# Designing a minibinder against a gammaproteobacterial thioesterase

Target thioesterase: MPIQVQSEDVDRLGHANNVVYVRWLEDISWAHIESLGMTWEKHEATGKAMAITRTEIDYLAAANSGEHLLLGTWLVDFDGRFRSGRRFQLVRPDDSKTLVRAHSTHACIDLKTQRPSRVPKEYAELLGGAVHNTPAT

Starting binder: ELELVAVNVGGESVVIVRLDGEPVPLEVVKVRSDPDSNTLNLMVREPGSDDEVNIFLAALRGTVLEFEVDDDDDEVRVRLRRRR

All structures and outcomes here are computed predictions, not laboratory measurements.

## The binder's first and fifth strands

In the starting design, the first baseline, Asn41 and Arg82 hydrogen-bond to target Ser35 and His68, while Ile55 and Leu57 rest against target Trp74 and Leu70. If the replacements Asn41 to Ile, Ile55 to Glu, Leu57 to Ser and Arg82 to Lys were made, would binding suffer?

Result: Yes, predicted binding would suffer greatly. No reliable bound arrangement emerges. Polar side chains on the fifth strand probably suit these hydrophobic partners poorly.

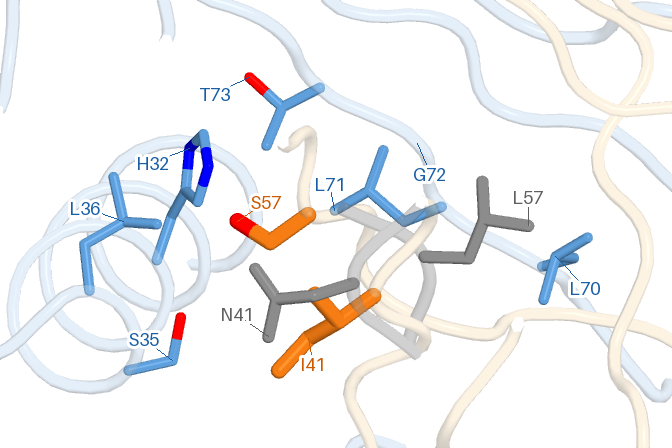
Asn41 to Ile and Leu57 to Ser, overlaid on the baseline pose near target Ser35 and Leu70, with old side chains gray, new ones orange and target residues blue. The close-ups each come from a single predicted structure, whose polar contacts are dashed; the text goes by what most predictions agree on, which may be fewer bonds.

Binder Phe56 lies against target Ile28, Ala31, His32, Ser35 and Thr73. Ala58 touches target Ile28, Arg82 meets His68, and Met43 grazes Gly129. Evaluate Met43 to Arg, Phe56 to Asn, Ala58 to Met and Arg82 to Pro: better binder, worse binder, or equivalent?

Result: Worse binder, as modelled. Backbone bonds to target Leu71 and Thr73 survive, and Met58 also reaches target Asp27, but Asn56 packs against only His32. Losing the ring's broad cover of the target helix is the likely cost.

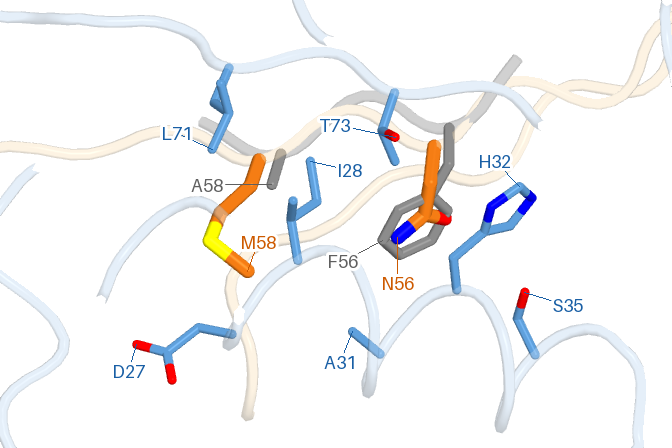
Phe56 to Asn and Ala58 to Met beside target Asp27, Ile28 and His32.

On the binder's first strand, Leu4 contacts target Trp74 and Gln89, and Ala6 contacts Val91 and Ser96. Elsewhere, Ile55 meets target Trp74 and Phe67 meets Leu70. Is the variant with Leu4 to Met, Ala6 to Leu, Ile55 to Ala and Phe67 to Ile a weaker or stronger partner?

Result: Much weaker, the prediction suggests, and the binder cannot be placed with confidence. Every replacement is nonpolar, so shape may matter as well as hydrophobicity.

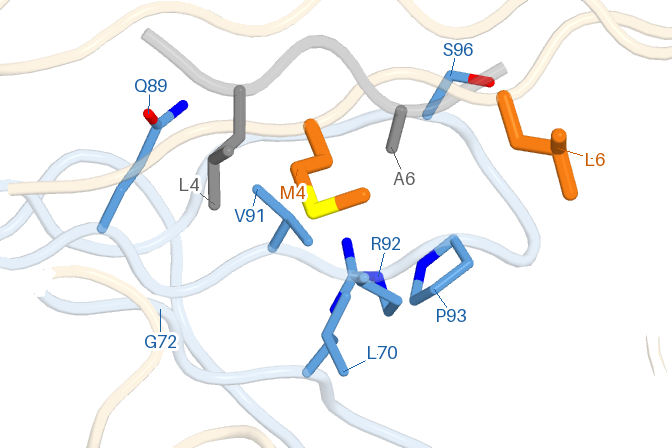
Ala6 to Leu and Leu4 to Met, overlaid on the baseline pose near target Gln89, Val91 and Ser96.

Binder Leu60 nestles among target Trp24, Leu69 and Leu71. Leu4 touches target Trp74 and Gln89, Ala58 touches Ile28, and Met43 skims Gly129. Does combining Leu4 to Glu, Met43 to Val, Ala58 to Lys and Leu60 to Arg reduce affinity?

Result: Yes, computed affinity falls sharply. The binder shifts, and its Glu4 and Ala6 lose their hold, although Lys58 and Arg60 keep their backbone bonds. A charge at position 4 may loosen the first strand.

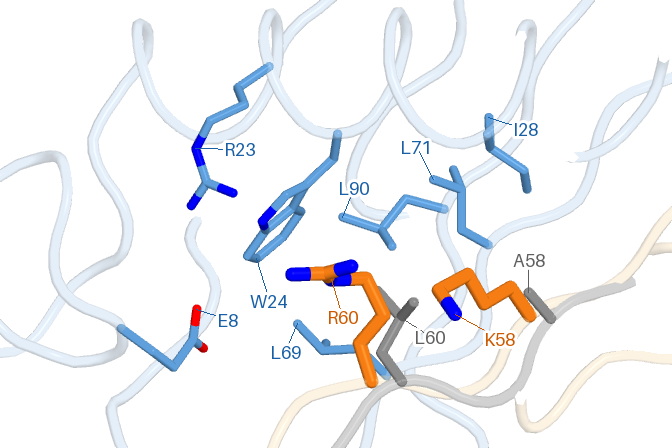
Leu60 to Arg and Ala58 to Lys near target Trp24, Ile28 and Leu69.

Binder Glu1 forms a salt bridge with target Arg87, Leu4 meets Trp74 and Gln89, Phe56 covers the helix, and Arg61 brushes the loop around target Glu67. If Glu1 to Leu, Leu4 to His, Phe56 to Leu and Arg61 to Gln were made, would binding suffer?

Result: Yes, binding is expected to suffer. In a shifted pose, Gln61 gains hydrogen bonds to the target backbone, but binder positions 1, 4 and 6 disengage and Leu56 no longer reaches target Ser35. Those losses plausibly outweigh the gain.

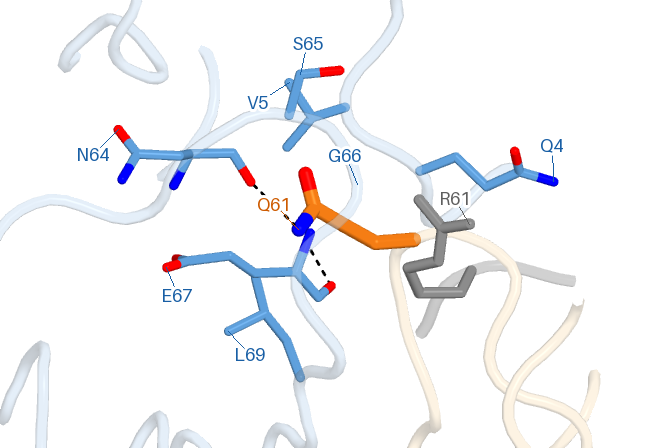
Arg61 to Gln among target Val5, Asn64, Glu67 and Leu69.

## The target's loops and neighboring strands

Binder Leu2 touches target Trp74 and His132, while Leu19 and Glu52 skim the stretch from target Gly129 to His132. Leu60 sits against target Trp24, Leu69 and Leu71. Evaluate Leu2 to Ile, Leu19 to Val, Glu52 to Arg and Leu60 to Glu: better binder, worse binder, or equivalent?

Result: About equivalent in the prediction, so the baseline stays. Ile2 keeps the same partners, and Glu60 turns to target Pro2 and Gln4, hydrogen-bonding to the Ile3 backbone. These contacts may compensate for the lost leucine packing.

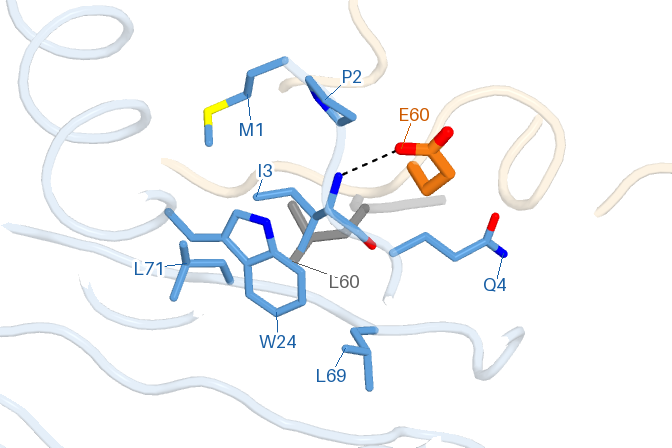
Leu60 to Glu with target Pro2, Ile3, Gln4 and Trp24.

Binder Ala6 contacts target Val91 and Ser96, and Ala58 contacts Ile28. Asn8 and Arg61 only graze the loops around target Asp94 and Glu67, respectively. Is the variant with Ala6 to Pro, Asn8 to Arg, Ala58 to Met and Arg61 to Pro a weaker or stronger partner?

Result: Stronger, by prediction, and all four replacements enter the baseline. Pro6 gives up a backbone bond to target Ser96 but extends its packing to Lys97. Arg8 forms a salt bridge with target Asp94, and binder Ser13 engages Pro93. Met58 keeps the alanine's contacts, while Pro61 has no lasting partner. A closer fit around target Pro93 and Asp94 may explain the gain, though no replacement is tested alone.

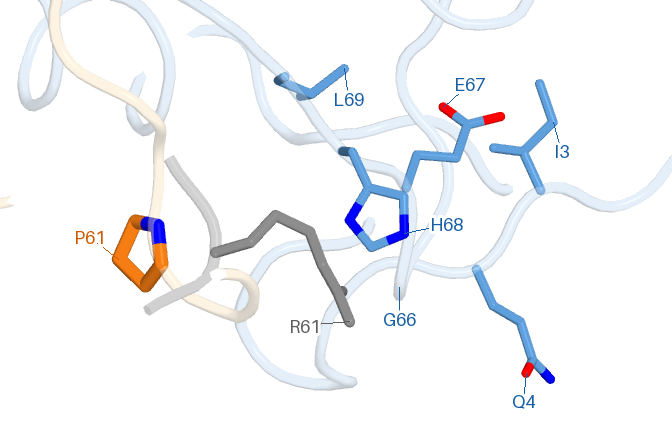
Arg61 to Pro near target Ile3, Glu67 and Leu69.

In this baseline, Glu1 pairs with target Arg87 and Leu4 meets Trp74 and Gln89. Arg32 bonds to the backbone of target Ser35, and Met58 touches Ile28 while pairing backbones with Leu71. Does combining Glu1 to Ser, Leu4 to Met, Arg32 to Tyr and Met58 to Pro reduce affinity?

Result: Yes, modelled affinity drops steeply. Met4 stays engaged, but Ser1 and Tyr32 do not, and the backbone bonds to target Leu71 and Leu69 disappear. Proline lacks an amide hydrogen, so at position 58 it probably disrupts strand pairing.

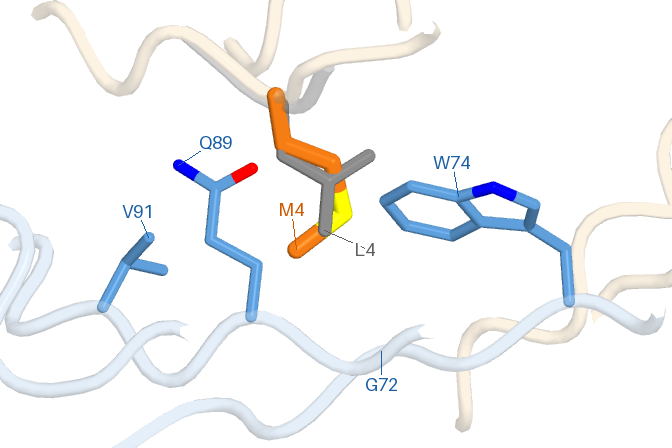
Leu4 to Met beside target Gly72, Trp74, Gln89 and Val91.

Binder Leu2 and Ile55 both lean on target Trp74, Glu3 forms a salt bridge with Arg101, and Arg32 bonds to Ser35. If Leu2 to Ile, Glu3 to Pro, Arg32 to Lys and Ile55 to His were made, would binding suffer?

Result: Yes, predicted binding would suffer badly. His55 still meets target Trp74, but the binder moves: Ile2 lands on target Pro93, and binder positions 3, 4 and 32 lose contact. Since Ile2 is tolerated in an earlier variant, the other replacements are likelier causes, perhaps through proline distorting the first strand.

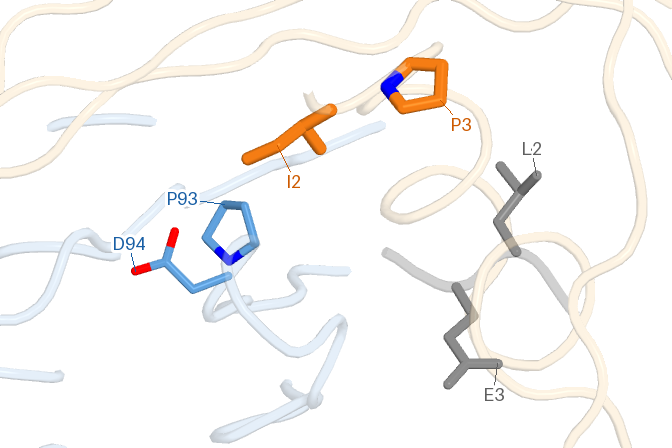
Leu2 to Ile and Glu3 to Pro near target Pro93 and Asp94, with the old binder overlaid on the new pose.

## The target's helix and the interface rim

Binder Asn54 hydrogen-bonds to target His32 and Ala130, and Glu3 pairs with Arg101. Leu60 contacts target Trp24, Leu69 and Leu71, and Thr63 touches His68. Evaluate Glu3 to Phe, Asn54 to Tyr, Leu60 to Val and Thr63 to Val: better binder, worse binder, or equivalent?

Result: A far worse binder, as computed. Tyr54 rests on target Leu36, Gly129 and Ala130 without the former hydrogen bonds, the salt bridge goes, and Val60 misses target Trp24. The new packing seems a poor substitute for those interactions.

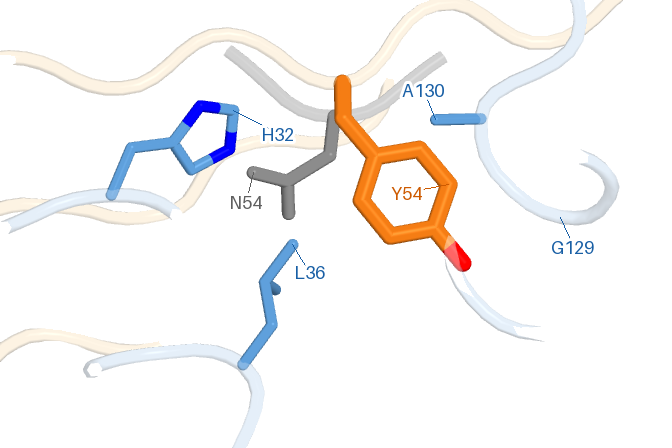
Asn54 to Tyr among target His32, Leu36, Gly129 and Ala130.

Binder Leu2 touches target Trp74 and Phe56 covers the helix. Arg8 and Arg82 both pair with target Asp94, the latter also meeting His68. Is the variant with Leu2 to Ser, Arg8 to Met, Phe56 to Glu and Arg82 to Ser a weaker or stronger partner?

Result: Far weaker in the prediction, with no dependable docking position. Placing a carboxylate against target Ile28 and Ala31 is probably costly, and removing both arginines may add to the damage.

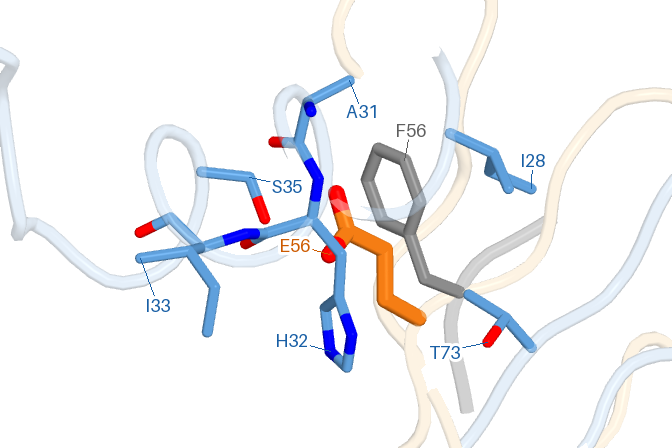
Phe56 to Glu, overlaid on the baseline pose near target Ile28, Ala31 and His32.

Binder Leu4 and Ile55 share target Trp74, Phe56 lies on the helix, and Arg82 engages target His68 and Asp94. Does combining Leu4 to Asn, Ile55 to Leu, Phe56 to Leu and Arg82 to Tyr reduce affinity?

Result: Yes, expected affinity decreases greatly. The complex is too uncertain to assign contacts, but packing at target Trp74 and the helix may weaken together.

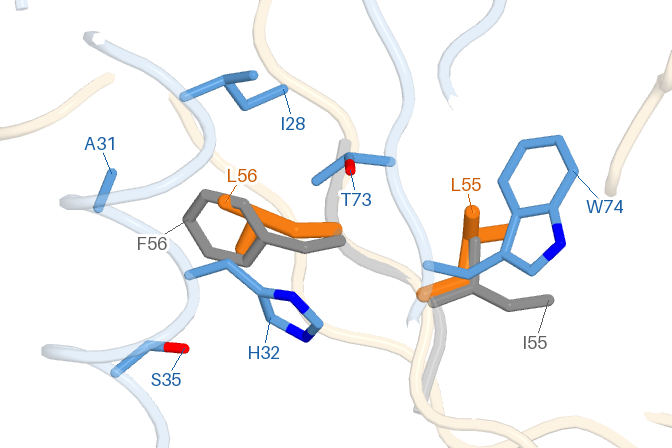
Phe56 to Leu and Ile55 to Leu near target Ile28, His32 and Trp74.

Binder Pro6 fits against target Val91, Ser96 and Lys97. Glu1 pairs with target Arg87, Arg32 bonds to Ser35, and Ala59 brushes Leu69 and Leu70. If Glu1 to Ser, Pro6 to Tyr, Arg32 to His and Ala59 to Gln were made, would binding suffer?

Result: Yes, modelled binding would suffer severely. Tyr6 contacts target Val91 and Pro93, while binder Ser13 loses Pro93, Arg8 stops packing against Asp94, and binder His32 finds no stable partner. The bulky tyrosine may crowd its neighbors off this loop.

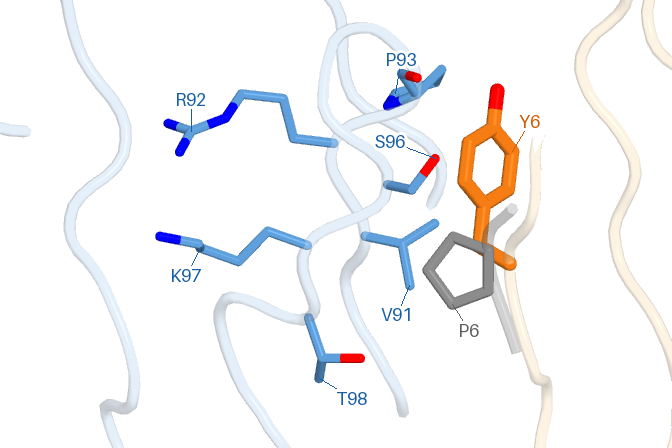
Pro6 to Tyr beside target Val91, Pro93, Ser96 and Lys97.

Binder Glu1 forms a salt bridge with target Arg87, and Arg82 engages His68 and Asp94. The binder's loop residues Pro47 and Asp51 make no lasting contact. Evaluate Glu1 to Gln, Pro47 to Val, Asp51 to Glu and Arg82 to Pro: better binder, worse binder, or equivalent?

Result: Better binder, by prediction, and all four replacements join the baseline. Gln1 still touches target Arg87, the other new residues stay out of steady contact, and binder Thr63 gains a hydrogen bond to the target Leu69 backbone. With salt bridges lost, the contacts do not readily explain the improvement.

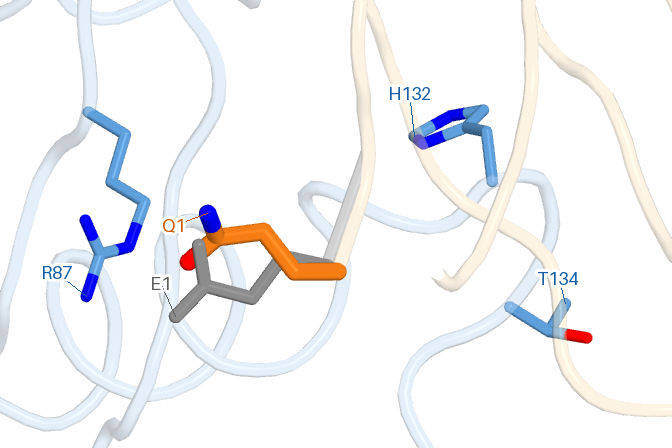
Glu1 to Gln near target Arg87, His132 and Thr134.

## The target strand from Leu70 to Trp74

Binder Gln1 touches target Arg87, Ser13 bonds to the Pro93 backbone, Phe56 covers the helix, and Leu57 meets target Leu70. Is the variant with Gln1 to Tyr, Ser13 to Ala, Phe56 to Val and Leu57 to Ala a weaker or stronger partner?

Result: Weaker, as modelled. Ala57 still reaches target Leu70, but Val56 misses Ala31 and Ser35, Tyr1 leaves Arg87, and Ala13 loses the hydrogen bond. Valine is probably too small to stand in for the ring.

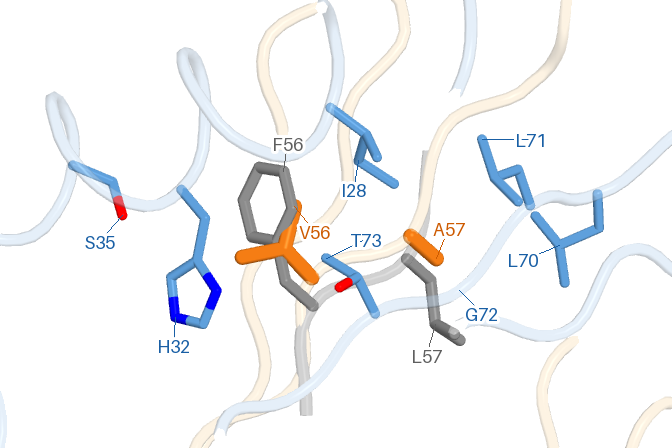
Phe56 to Val and Leu57 to Ala beside target Ile28, His32 and Leu70.

Binder Val15 lightly contacts target Leu70, and Ile55 now only grazes Thr73 and Trp74. Pro61 rests on target Ile3, and Thr63 engages His68 and Leu69. Does combining Val15 to Tyr, Ile55 to Gln, Pro61 to Met and Thr63 to Tyr reduce affinity?

Result: Yes, predicted affinity falls greatly, and no convincing complex forms. Added bulk or polarity at position 55 could be responsible, but these effects cannot be separated.

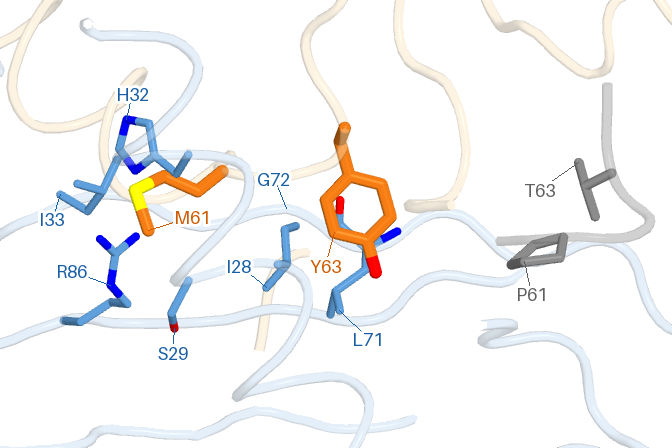
Thr63 to Tyr and Pro61 to Met, overlaid on the baseline pose, with target Ile28, His32 and Leu71.

Binder Leu2 and Leu4 lie against target Trp74, Leu65 skims Leu70, and Glu51 has no regular partner. If Leu2 to Met, Leu4 to Phe, Glu51 to Trp and Leu65 to Met were made, would binding suffer?

Result: Yes, computed binding would suffer. Met2 and Phe4 keep their partners, Phe4 adds target Gly72, and Trp51 engages target His132. The contacts leave the decline unexplained: touching more of the target need not help.

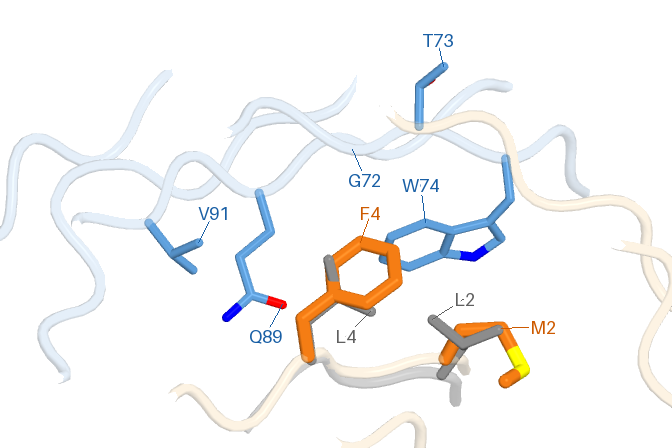
Leu4 to Phe and Leu2 to Met near target Gly72, Trp74 and Gln89.

Binder Leu57 and Leu80 both cover target Leu70, Leu4 contacts Trp74 and Gln89, and Val7 brushes Ser96. Evaluate Leu4 to Phe, Val7 to Ser, Leu57 to His and Leu80 to Gln: better binder, worse binder, or equivalent?

Result: A much worse binder is predicted, with no trustworthy placement. The polar replacements plausibly break up the hydrophobic cluster around target Leu70, and Phe4 may contribute.

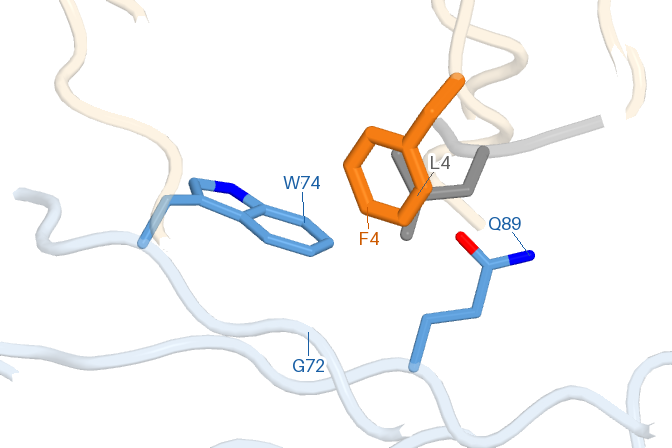
Leu4 to Phe beside target Gly72, Trp74 and Gln89.

## The whole interface

The best design, predicted to bind far better than the start, carries Glu1 to Gln, Ala6 to Pro, Asn8 to Arg, Pro47 to Val, Asp51 to Glu, Ala58 to Met, Arg61 to Pro and Arg82 to Pro.

Its sequence: QLELVPVRVGGESVVIVRLDGEPVPLEVVKVRSDPDSNTLNLMVREVGSDEEVNIFLMALPGTVLEFEVDDDDDEVRVRLRPRR

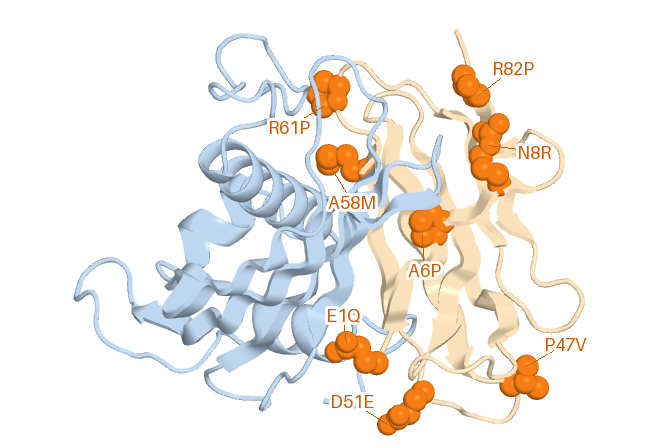
The final complex, with the target pale blue, the binder pale orange and side chains that differ from the start as orange spheres.

The predictions favor a binder whose backbone at positions 56, 58 and 60 pairs with target Thr73, Leu71 and Leu69. Around that pairing they favor aromatic Phe56 against the helix, aliphatic Leu4 and Ile55 by target Trp74, and Leu57, Phe67 and Leu80 around target Leu70. Every variant replacing binder residue 4, 55, 56 or 57 fares worse, although the replacements come in groups, so individual roles remain inferences.

At the rim, the favored design has compact Pro6 on target Val91, Arg8 beside Asp94, and Met58 on Ile28. It keeps polar links from binder Glu3 to target Arg101, Ser13 to Pro93, and Asn54 to His32. Variants replacing binder Arg32 also all fare worse, whereas positions 1, 60 and 82 can accept different chemistry.

The predictions argue against polar side chains in the hydrophobic center, smaller residues at binder position 56, and bulky rings at 4, 6 or 54. Proline is accommodated at binder positions 6, 61 and 82, but appears best avoided at 3 and 58, where it likely disturbs backbone bonding to the target.